Side-chain changes in an antibody Fv directed at a gene transfer agent protein

A phenylalanine in a short loop between two helices, just past a pair of glutamates, marked the site studied on a gene transfer agent family protein from Paracoccaceae. Every structure and outcome described here came from prediction, and no binding was measured.

Target sequence: MVNAYRGEVAIDVNGETQVMRLTLGALASLEARLESGSLVALVSRFEEGSFRAADLAVLISAGLGMEEDEVLRAEFGGGPMAAARAAAQLLKVTFALPEAEESQ

Starting Fv: VH: QVQLVQSGAEVKKPGSSVKVSCKASGYTFTDHAMHWVRQAPGQGLEWIGWIQPEFGYTEYNEKFKGKATITADESTNTAYMELSSLRSEDTAVYYCARLLYYTQEDYWGQGTLVTVSS VL: DIQMTQSPSTLSASVGDRVTITCRSSQSLKVGFLPARLEWYQQKPGKAPKLLIYKVSNLASGVPARFSGSGSGTEFTLTISSLQPDDFATYYCFQGRFIPRTFGQGTKVEVK

Here is the predicted structure of the unmutated complex.
């Protein structure tokens, strides 16, 4: 169901599997939310492991079209680690970033 | 002042395991990934993986998947790397490091020599 | 995996020499709008590595101005404009764009 070629990433939110995607409109909103030049910094924080809960909330909000407050209150299947992994994957597929070799 | 202090040298037999610790101070432990890098005697540097401590999120070099397990304890500001099923080729100095792409600085532990011999 | 190949592997030089070390990546380190994530480290025997250059050409804190980095895409260089006694060490390039992160094999700069 999820198609990485279309920039889609599955995430389990409040007991339901949902699909994240950074559409052009979501990217525009994300750029506006993050101030000029901040998207590179956000991606870099994920690549370095220096991202925080606020970064997850902003990214997942943009990916799902949910409000940030709603994201902060949501229960994620697999907990915060799974949410972080899904958010990192969303950046990877959206920007065609290289991926680690997949473990079976 | 950022400091990373690692546990002492270990001498181990083949087939056993070892857990190396890295205690961090001088910064908010959960804000940054902790990397692990090894250097076999007379050899170059090899990246093992990293952990983001707040979320327990890890990335591994596939070469070390199944060999290394990276964990963190937020209550003690300590990262750990456990090496299993030790073989002689696992003999190396193991470093923890806070490596950042957009900063002017890096911080490394002093290194932990793990020697695997029968 | 991205291979990082340094040349030369060993370099003999005298104080005052201009030293150039090259690093070649097996793929471009510039991906989309993201800049190359290329760093240089210095390591002395028995010591941990120390960052010299980040983002291809930026000096890390406290690094003397005689060090410089350049390059793009797949080709990168570290230059020491006038070698000092403190500069005899092993130098590694490092890429942080791809998983796994990879180091070059190292270049040992020795006294002639």
């Amino acid at each position: 169901m999820v198609n990485a070629y279309r920039g889609e990433v599955a995430i389990d939110v409040n007991g339901e599997t949902q699909v994240m995607r950074l559409t052009l409109g979501a990217l525009a909103s994300l750029e506006a939310r993050l101030e000029s030049g901040s998207l590179v910094a956000l991606v870099s924080r994920f690549e370095e492991g220096s991202f925080r809960a606020a970064d997850l909330a902003v990214l997942i909000s943009a990916g799902l079209g949910m409000e940030e407050d709603e994201v902060l209150r949501a229960e994620f299947g697999g907990g915060p680690m799974a949410a972080a992994r899904a958010a990192a994957q969303l950046l990877k597929v959206t920007f065609a970033l290289p991926e680690a070799e997949e473990s079976q | 002042q950022v400091q990373l202090v690692q546990s002492g040298a270990e001498v181990k037999k083949p087939g056993s395991s070892v857990k190396v610790s890295c205690k961090a101070s001088g910064y908010t432990f959960t804000d940054h990934a902790m990397h692990w890098v090894r250097q076999a005697p007379g050899q170059g540097l090899e990246w093992i993986g990293w952990i983001q401590p707040e979320f327990g999120y890890t990335e591994y070099n596939e070469k070390f998947k199944g060999k290394a397990t990276i964990t963190a304890d937020e209550s003690t500001n300590t990262a750990y790397m456990e090496l299993s099923s030790l073989r002689s080729e696992d003999t190396a100095v193991y470093y923890c490091a806070r490596l950042l792409y957009y900063t002017q600085e890096d911080y490394w532990g002093q290194g932990t020599l793990v020697t695997v011999s029968s | 995996d991205i291979q990082m190949t340094q040349s030369p592997s060993t370099l003999s030089a005298s104080v005052g020499d201009r030293v150039t070390i090259t690093c070649r990546s097996s793929q471009s380190l510039k991906v989309g709008f993201l800049p190359a994530r290329l760093e240089w480290y210095q390591q002395k025997p028995g010591k941990a590595p120390k960052l010299l250059i980040y983002k291809v050409s930026n000096l890390a804190s406290g690094v003397p101005a005689r060090f410089s980095g350049s390059g793009s895409g797949t080709e990168f260089t570290l230059t020491i404009s006038s070698l000092q006694p403190d500069d005899f060490a092993t130098y590694y390039c490092f890429q942080g764009r791809f998983i796994p992160r990879t180091f070059g094999q190292g270049t040992k700069v020795e006294v002639k």

Residues were numbered sequentially along each chain, without an antibody numbering scheme. Each candidate was built on the running best, initially the starting Fv.

The first candidate combined heavy-chain F55→L with light-chain R37→N/R97→T. In CDR-H2, F55 had lain against target F51, R52, L56, P80 and A84, and both arginines had formed salt bridges with target E47. With these changes, predicted engagement was severely impaired, and they were dropped. The complex could not be modelled reliably. Losing an aromatic ring, the charge pairing or both could have been responsible.

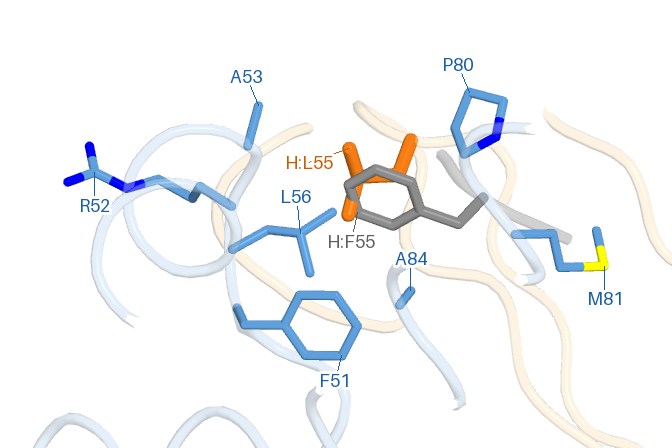
Heavy-chain F55→L near target F51, R52, L56, P80 and A84, with the old side chain gray, the new one orange and target residues blue. Each close-up shows one of several predicted models, with close polar atoms joined by dashes; some don't hold up in repeat predictions, and the text doesn't count them.

Light-chain F33→Y/R101→G altered a CDR-L1 ring that touched target L39, V40 and F95, and a CDR-L3 arginine hydrogen-bonded to the target E47 backbone. This candidate was predicted to bind about as strongly as the running best and was not retained. Y33 kept only F95, G101 made no lasting contact, and heavy-chain Q52 lost its bond to target G49, suggesting that these interactions were dispensable here.

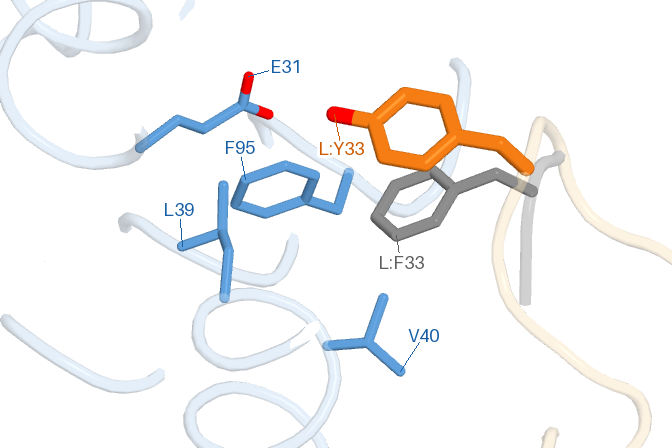
Light-chain F33→Y beside target L39, V40 and F95.

Heavy-chain D31→N/E59→G came with light-chain F98→L. D31 and E59 had paired with target R52 and K92, respectively, and F98 had rested on target P98. The changes probably left the binder holding far less tightly, by prediction, and were discarded. No dependable model emerged. Removing both acidic partners may have mattered, but could not be separated from the loss of the ring.

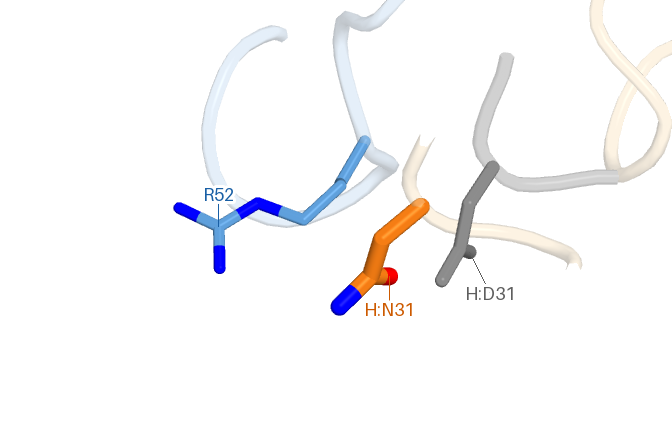
Heavy-chain D31→N beside target R52.

Heavy-chain Y102→H was joined by light-chain F33→V. In CDR-H3, Y102 had hydrogen-bonded to target S44 and, through its backbone, to E48, while F33 had covered the patch around target F95. Predicted engagement was roughly preserved, and the running best stood. H102 touched and hydrogen-bonded to target E48, whereas V33 no longer reached the target steadily. Neither original ring appeared essential.

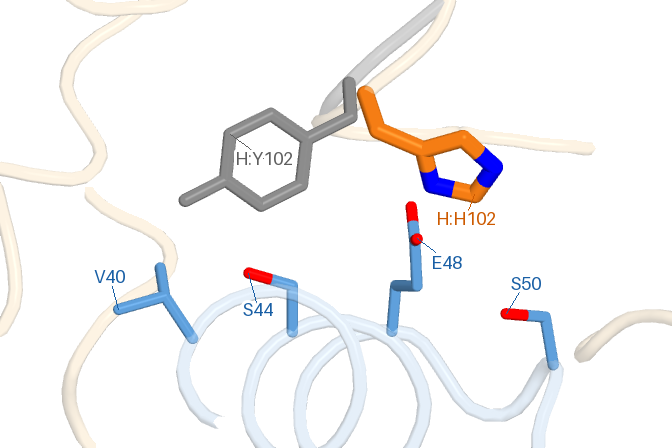
Heavy-chain Y102→H near target S44 and E48.

Heavy-chain L100→E/Y102→I changed the CDR-H3 residues that had contacted target E48 and, for Y102, S44. Binding was computed to be about as strong as that of the running best, which stayed. Both new side chains touched E48, with E100 bringing like charges together. New contacts from light-chain D1 and Q27 to target E101 may have offset any repulsion.

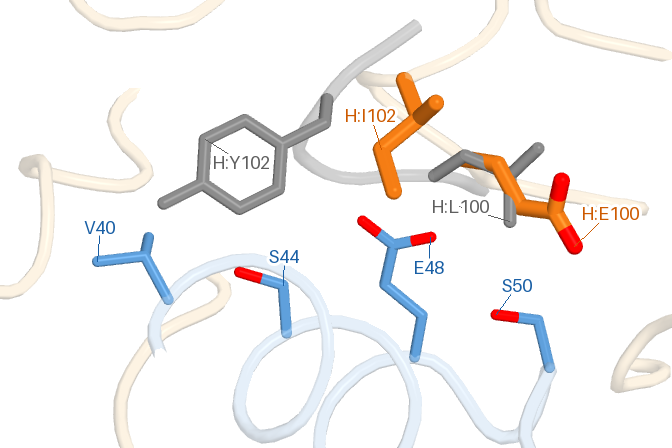
Heavy-chain Y102→I and L100→E near target S44 and E48.

Heavy-chain Q52→N/Y57→L fell in CDR-H2. Q52 had hydrogen-bonded to the backbone of target G49 and F51, and Y57 had leaned on target R85. The pair probably tightened modelled binding and became the running best. N52 kept those bonds, and L57 touched target F51 and A84 as well as R85. Heavy-chain A33 traded its bond to target G49 for one to S50, while H35 and W50 gained bonds to the backbone of target E48 and E47. The smaller side chains may together have let the target loop settle closer.

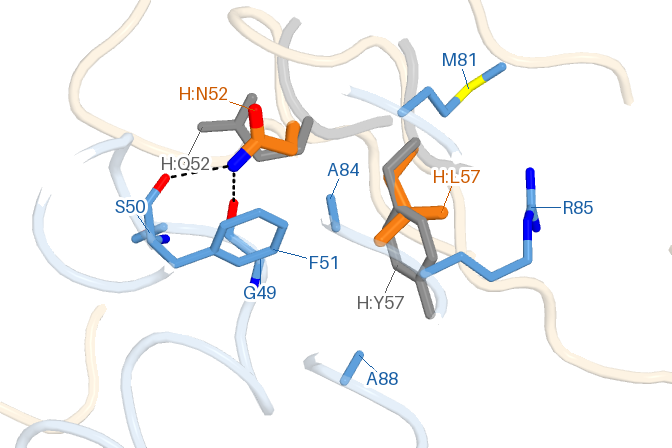
Heavy-chain Y57→L and Q52→N around target G49, F51, A84 and R85.

Heavy-chain F55→M was paired with light-chain F98→Y. F55 had spanned target F51, R52, A53, L56, P80 and A84, and F98 had touched target P98. Engagement was predicted to be impaired, so neither change was kept. M55 retained only F51 and L56, Y98 had no stable contact, and heavy-chain W50 and N52 lost some of their hold on the target. A flexible chain plausibly filled this pocket less well than a broad ring.

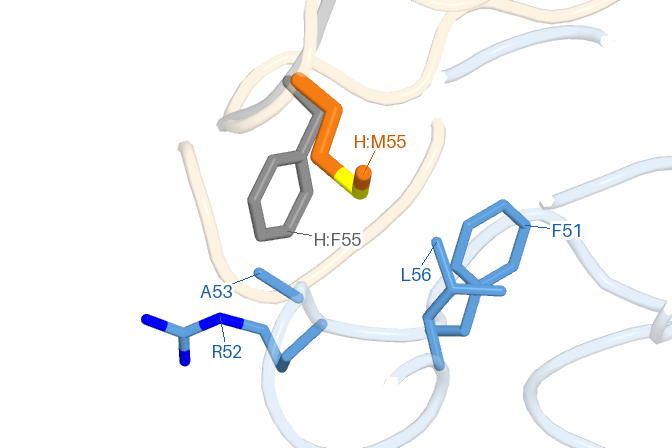
Heavy-chain F55→M near target F51, R52, A53 and L56, with the old binder laid onto the new pose.

Heavy-chain D31→E/Y102→L lengthened the CDR-H1 partner of target R52 and replaced a tyrosine that now only grazed target R45 and E48. The candidate was expected to bind about as strongly as the running best and was set aside. E31 kept the salt bridge and lay against R52, and L102 met target A41. Conserving the charge and exchanging a marginal contact apparently made little difference.

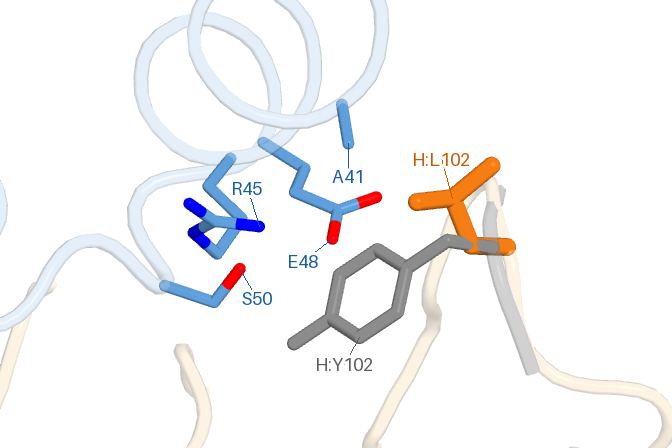
Heavy-chain Y102→L near target A41, R45 and E48.

Light-chain F33→I/R37→K/F98→G replaced the rings on the target F95 patch and on P98, along with the arginine now bridging target E47 and E48. Modelled binding was probably tighter, and all three changes were carried forward. I33 touched F95, K37 kept the salt bridges, and G98 only brushed P98. Light-chain I2 and L34 newly reached target P98 and F95, respectively, although heavy-chain D31 lost its salt bridge. Reduced bulk may have let neighbouring residues approach, but no single change could be credited.

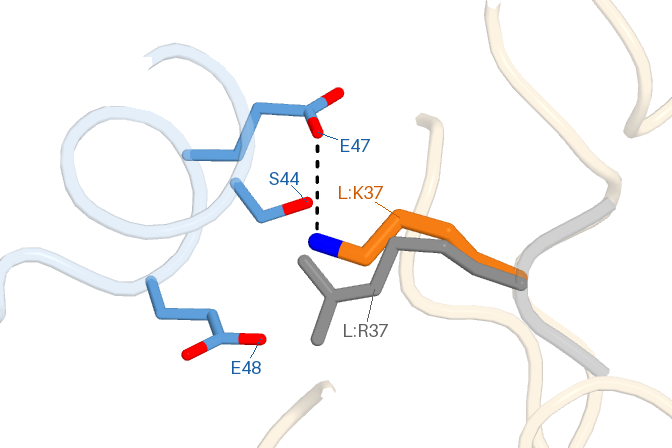
Light-chain R37→K beside target S44, E47 and E48.

Heavy-chain A33→T/L57→I/Y101→E touched all three heavy-chain loops. A33 had met target G49 and S50, L57 had covered target F51, M81, A84 and R85, and Y101 had lain on target E48 with a backbone hydrogen bond. Predicted engagement was greatly impaired, and the changes were rejected. T33 bonded to the target backbone from E48 to S50, but I57 lost A84 and R85, and E101 set a negative charge beside E48. Heavy-chain W50 also lost its bond to target E47. Repulsion and poorer packing may both have contributed.

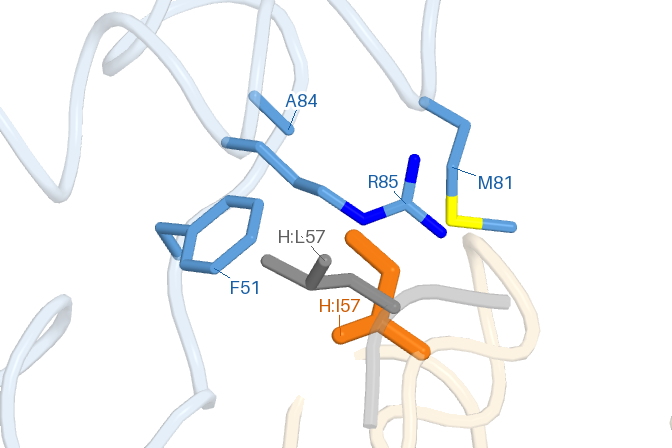
Heavy-chain L57→I near target F51, M81, A84 and R85.

Heavy-chain E54→D/Y101→M came with light-chain G98→A. E54 had skimmed target F51, R52 and A53, Y101 had engaged target E48, and G98 had scarcely met target P98. This binder was predicted to bind more weakly than the running best and was not kept. Heavy-chain D54 and D31 both paired with target R52, M101 preserved the E48 contacts, and A98 touched P98. These contacts explained the decline poorly, apart from the loss, again, of the heavy-chain W50 bond to target E47.

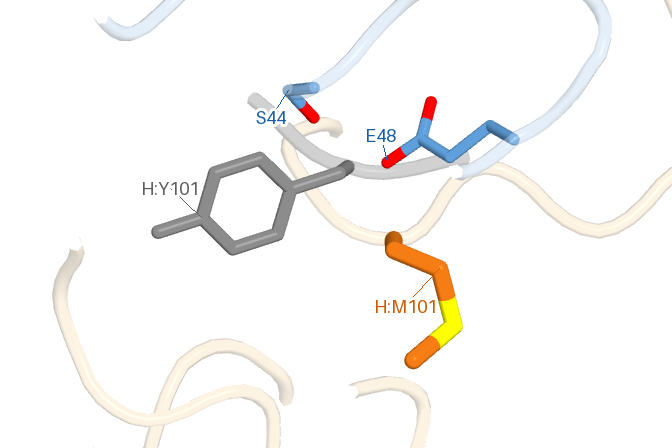
Heavy-chain Y101→M near target S44 and E48.

Heavy-chain F55→G/Y102→I removed the ring seated among target F51, L56 and P80 and replaced a tyrosine in faint contact with target S44. Predicted binding was probably far less tight, and the running best stood. No trustworthy arrangement was obtained. Because I102 had been tolerated in an earlier candidate, the emptied pocket at position 55 was the likelier cause.

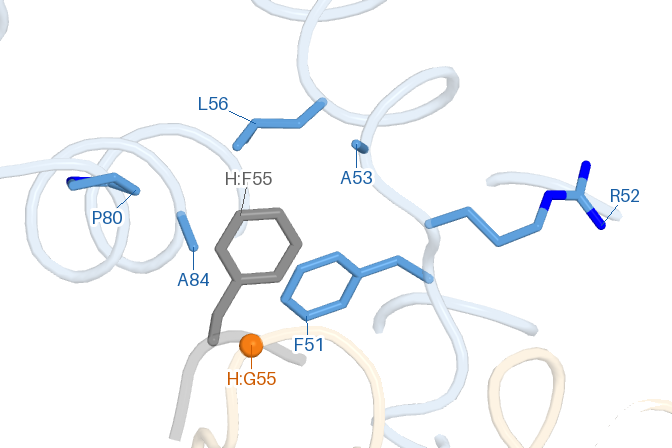
Heavy-chain F55→G among target F51, R52, A53, L56, P80 and A84.

Heavy-chain M34→I/L57→M altered a residue without steady target contact and the leucine on target F51, M81, A84 and R85. Predicted engagement was enhanced, making this the running best. I34 stayed off the target, and M57 kept all but M81. Heavy-chain D31 regained its salt bridge with target R52, while E59 lost its own with K92. The contacts offered no clear explanation, though methionine may have fitted more easily or I34 may have adjusted CDR-H1 from within.

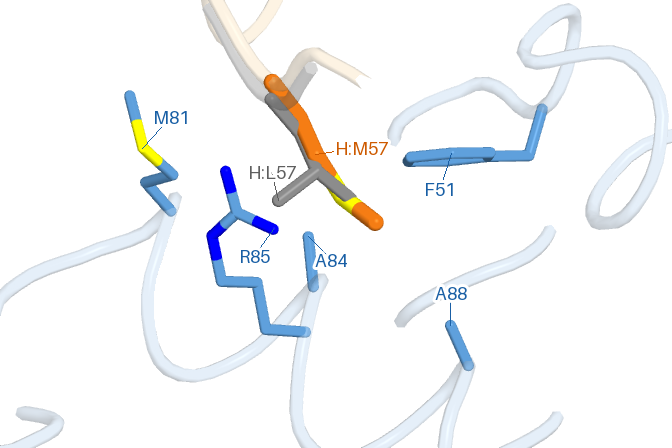
Heavy-chain L57→M near target F51, A84 and R85.

Heavy-chain M57→I/Y102→G replaced the methionine on target F51, A84 and R85 and a tyrosine now touching target A41 and hydrogen-bonded to its backbone. The candidate was computed to bind more weakly than the running best and was dropped. I57 exchanged R85 for M81, G102 hardly reached target E48, and light-chain I2 left target P98. Isoleucine had again missed R85, perhaps because it branches near the backbone, though the missing tyrosine could also have mattered.

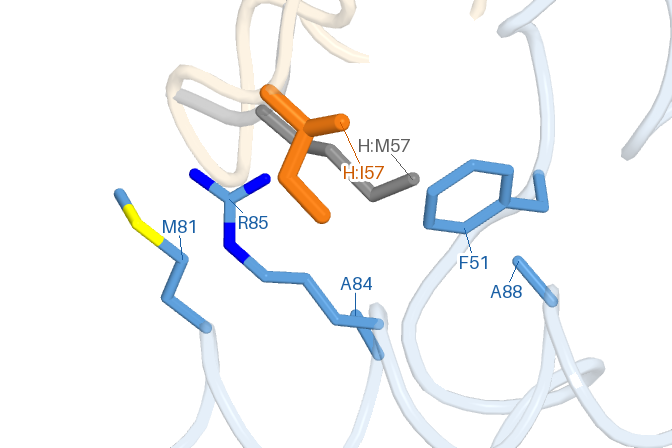
Heavy-chain M57→I near target F51, M81, A84 and R85.

Heavy-chain M57→L/L100→V came with light-chain A60→G. M57 had contacted target F51, A84 and R85, L100 had grazed target E48, and A60, in CDR-L2, had no regular contact. Modelled binding was probably less tight, and the changes were not adopted. The new residues reproduced the old contacts. Heavy-chain E59 regained target K92 and Y102 met target R45, but Y101 lost its backbone bond to target E48, which may have outweighed those gains.

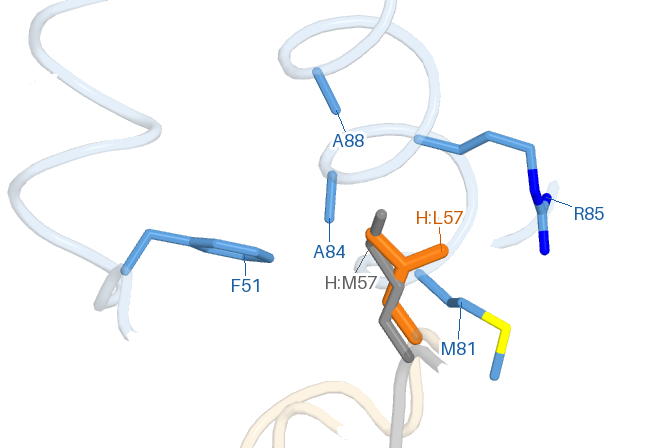
Heavy-chain M57→L near target F51, A84 and R85.

The best design overall carried heavy-chain M34→I/Q52→N/Y57→M and light-chain F33→I/R37→K/F98→G. It was predicted to bind far better than the starting Fv, with a confidently modelled interface.

Final Fv: VH: QVQLVQSGAEVKKPGSSVKVSCKASGYTFTDHAIHWVRQAPGQGLEWIGWINPEFGMTEYNEKFKGKATITADESTNTAYMELSSLRSEDTAVYYCARLLYYTQEDYWGQGTLVTVSS VL: DIQMTQSPSTLSASVGDRVTITCRSSQSLKVGILPAKLEWYQQKPGKAPKLLIYKVSNLASGVPARFSGSGSGTEFTLTISSLQPDDFATYYCFQGRGIPRTFGQGTKVEVK

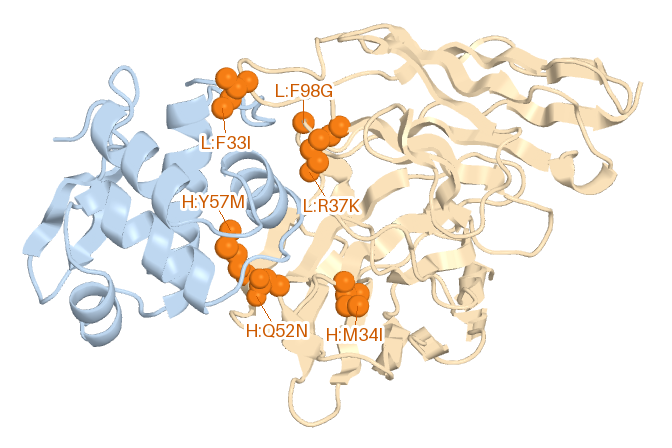
The whole final complex, with the target pale blue, the binder pale orange and side chains that differ from the start as orange spheres.

Although no change was tested alone, the predictions favored a close grip on the target stretch from E47 to R52. Heavy-chain F55 supplied a broad ring against target F51, L56 and P80, and every candidate lacking it fared worse. Heavy-chain position 57 suited methionine or leucine reaching target F51, A84 and R85, whereas isoleucine appeared only in candidates predicted to be weaker. Heavy-chain A33, H35, W50 and N52 hydrogen-bonded to this stretch, with the small amide at 52 reaching its backbone, and Y101 lay on target E48.

On the light chain, the predictions favored positive charges at 37 and 97 facing the target glutamates, aliphatic side chains at 33 and 34 against target F95, and glycine at 98. Heavy-chain position 102 accepted several side chains, and the salt bridges to target R52 and K92 were each lost in an improved design, so neither seemed decisive alone. The models argued against emptying the pocket at heavy-chain 55, placing an acid at heavy-chain 101, or removing both charged partners of target E47, although each of these was seen only alongside other changes.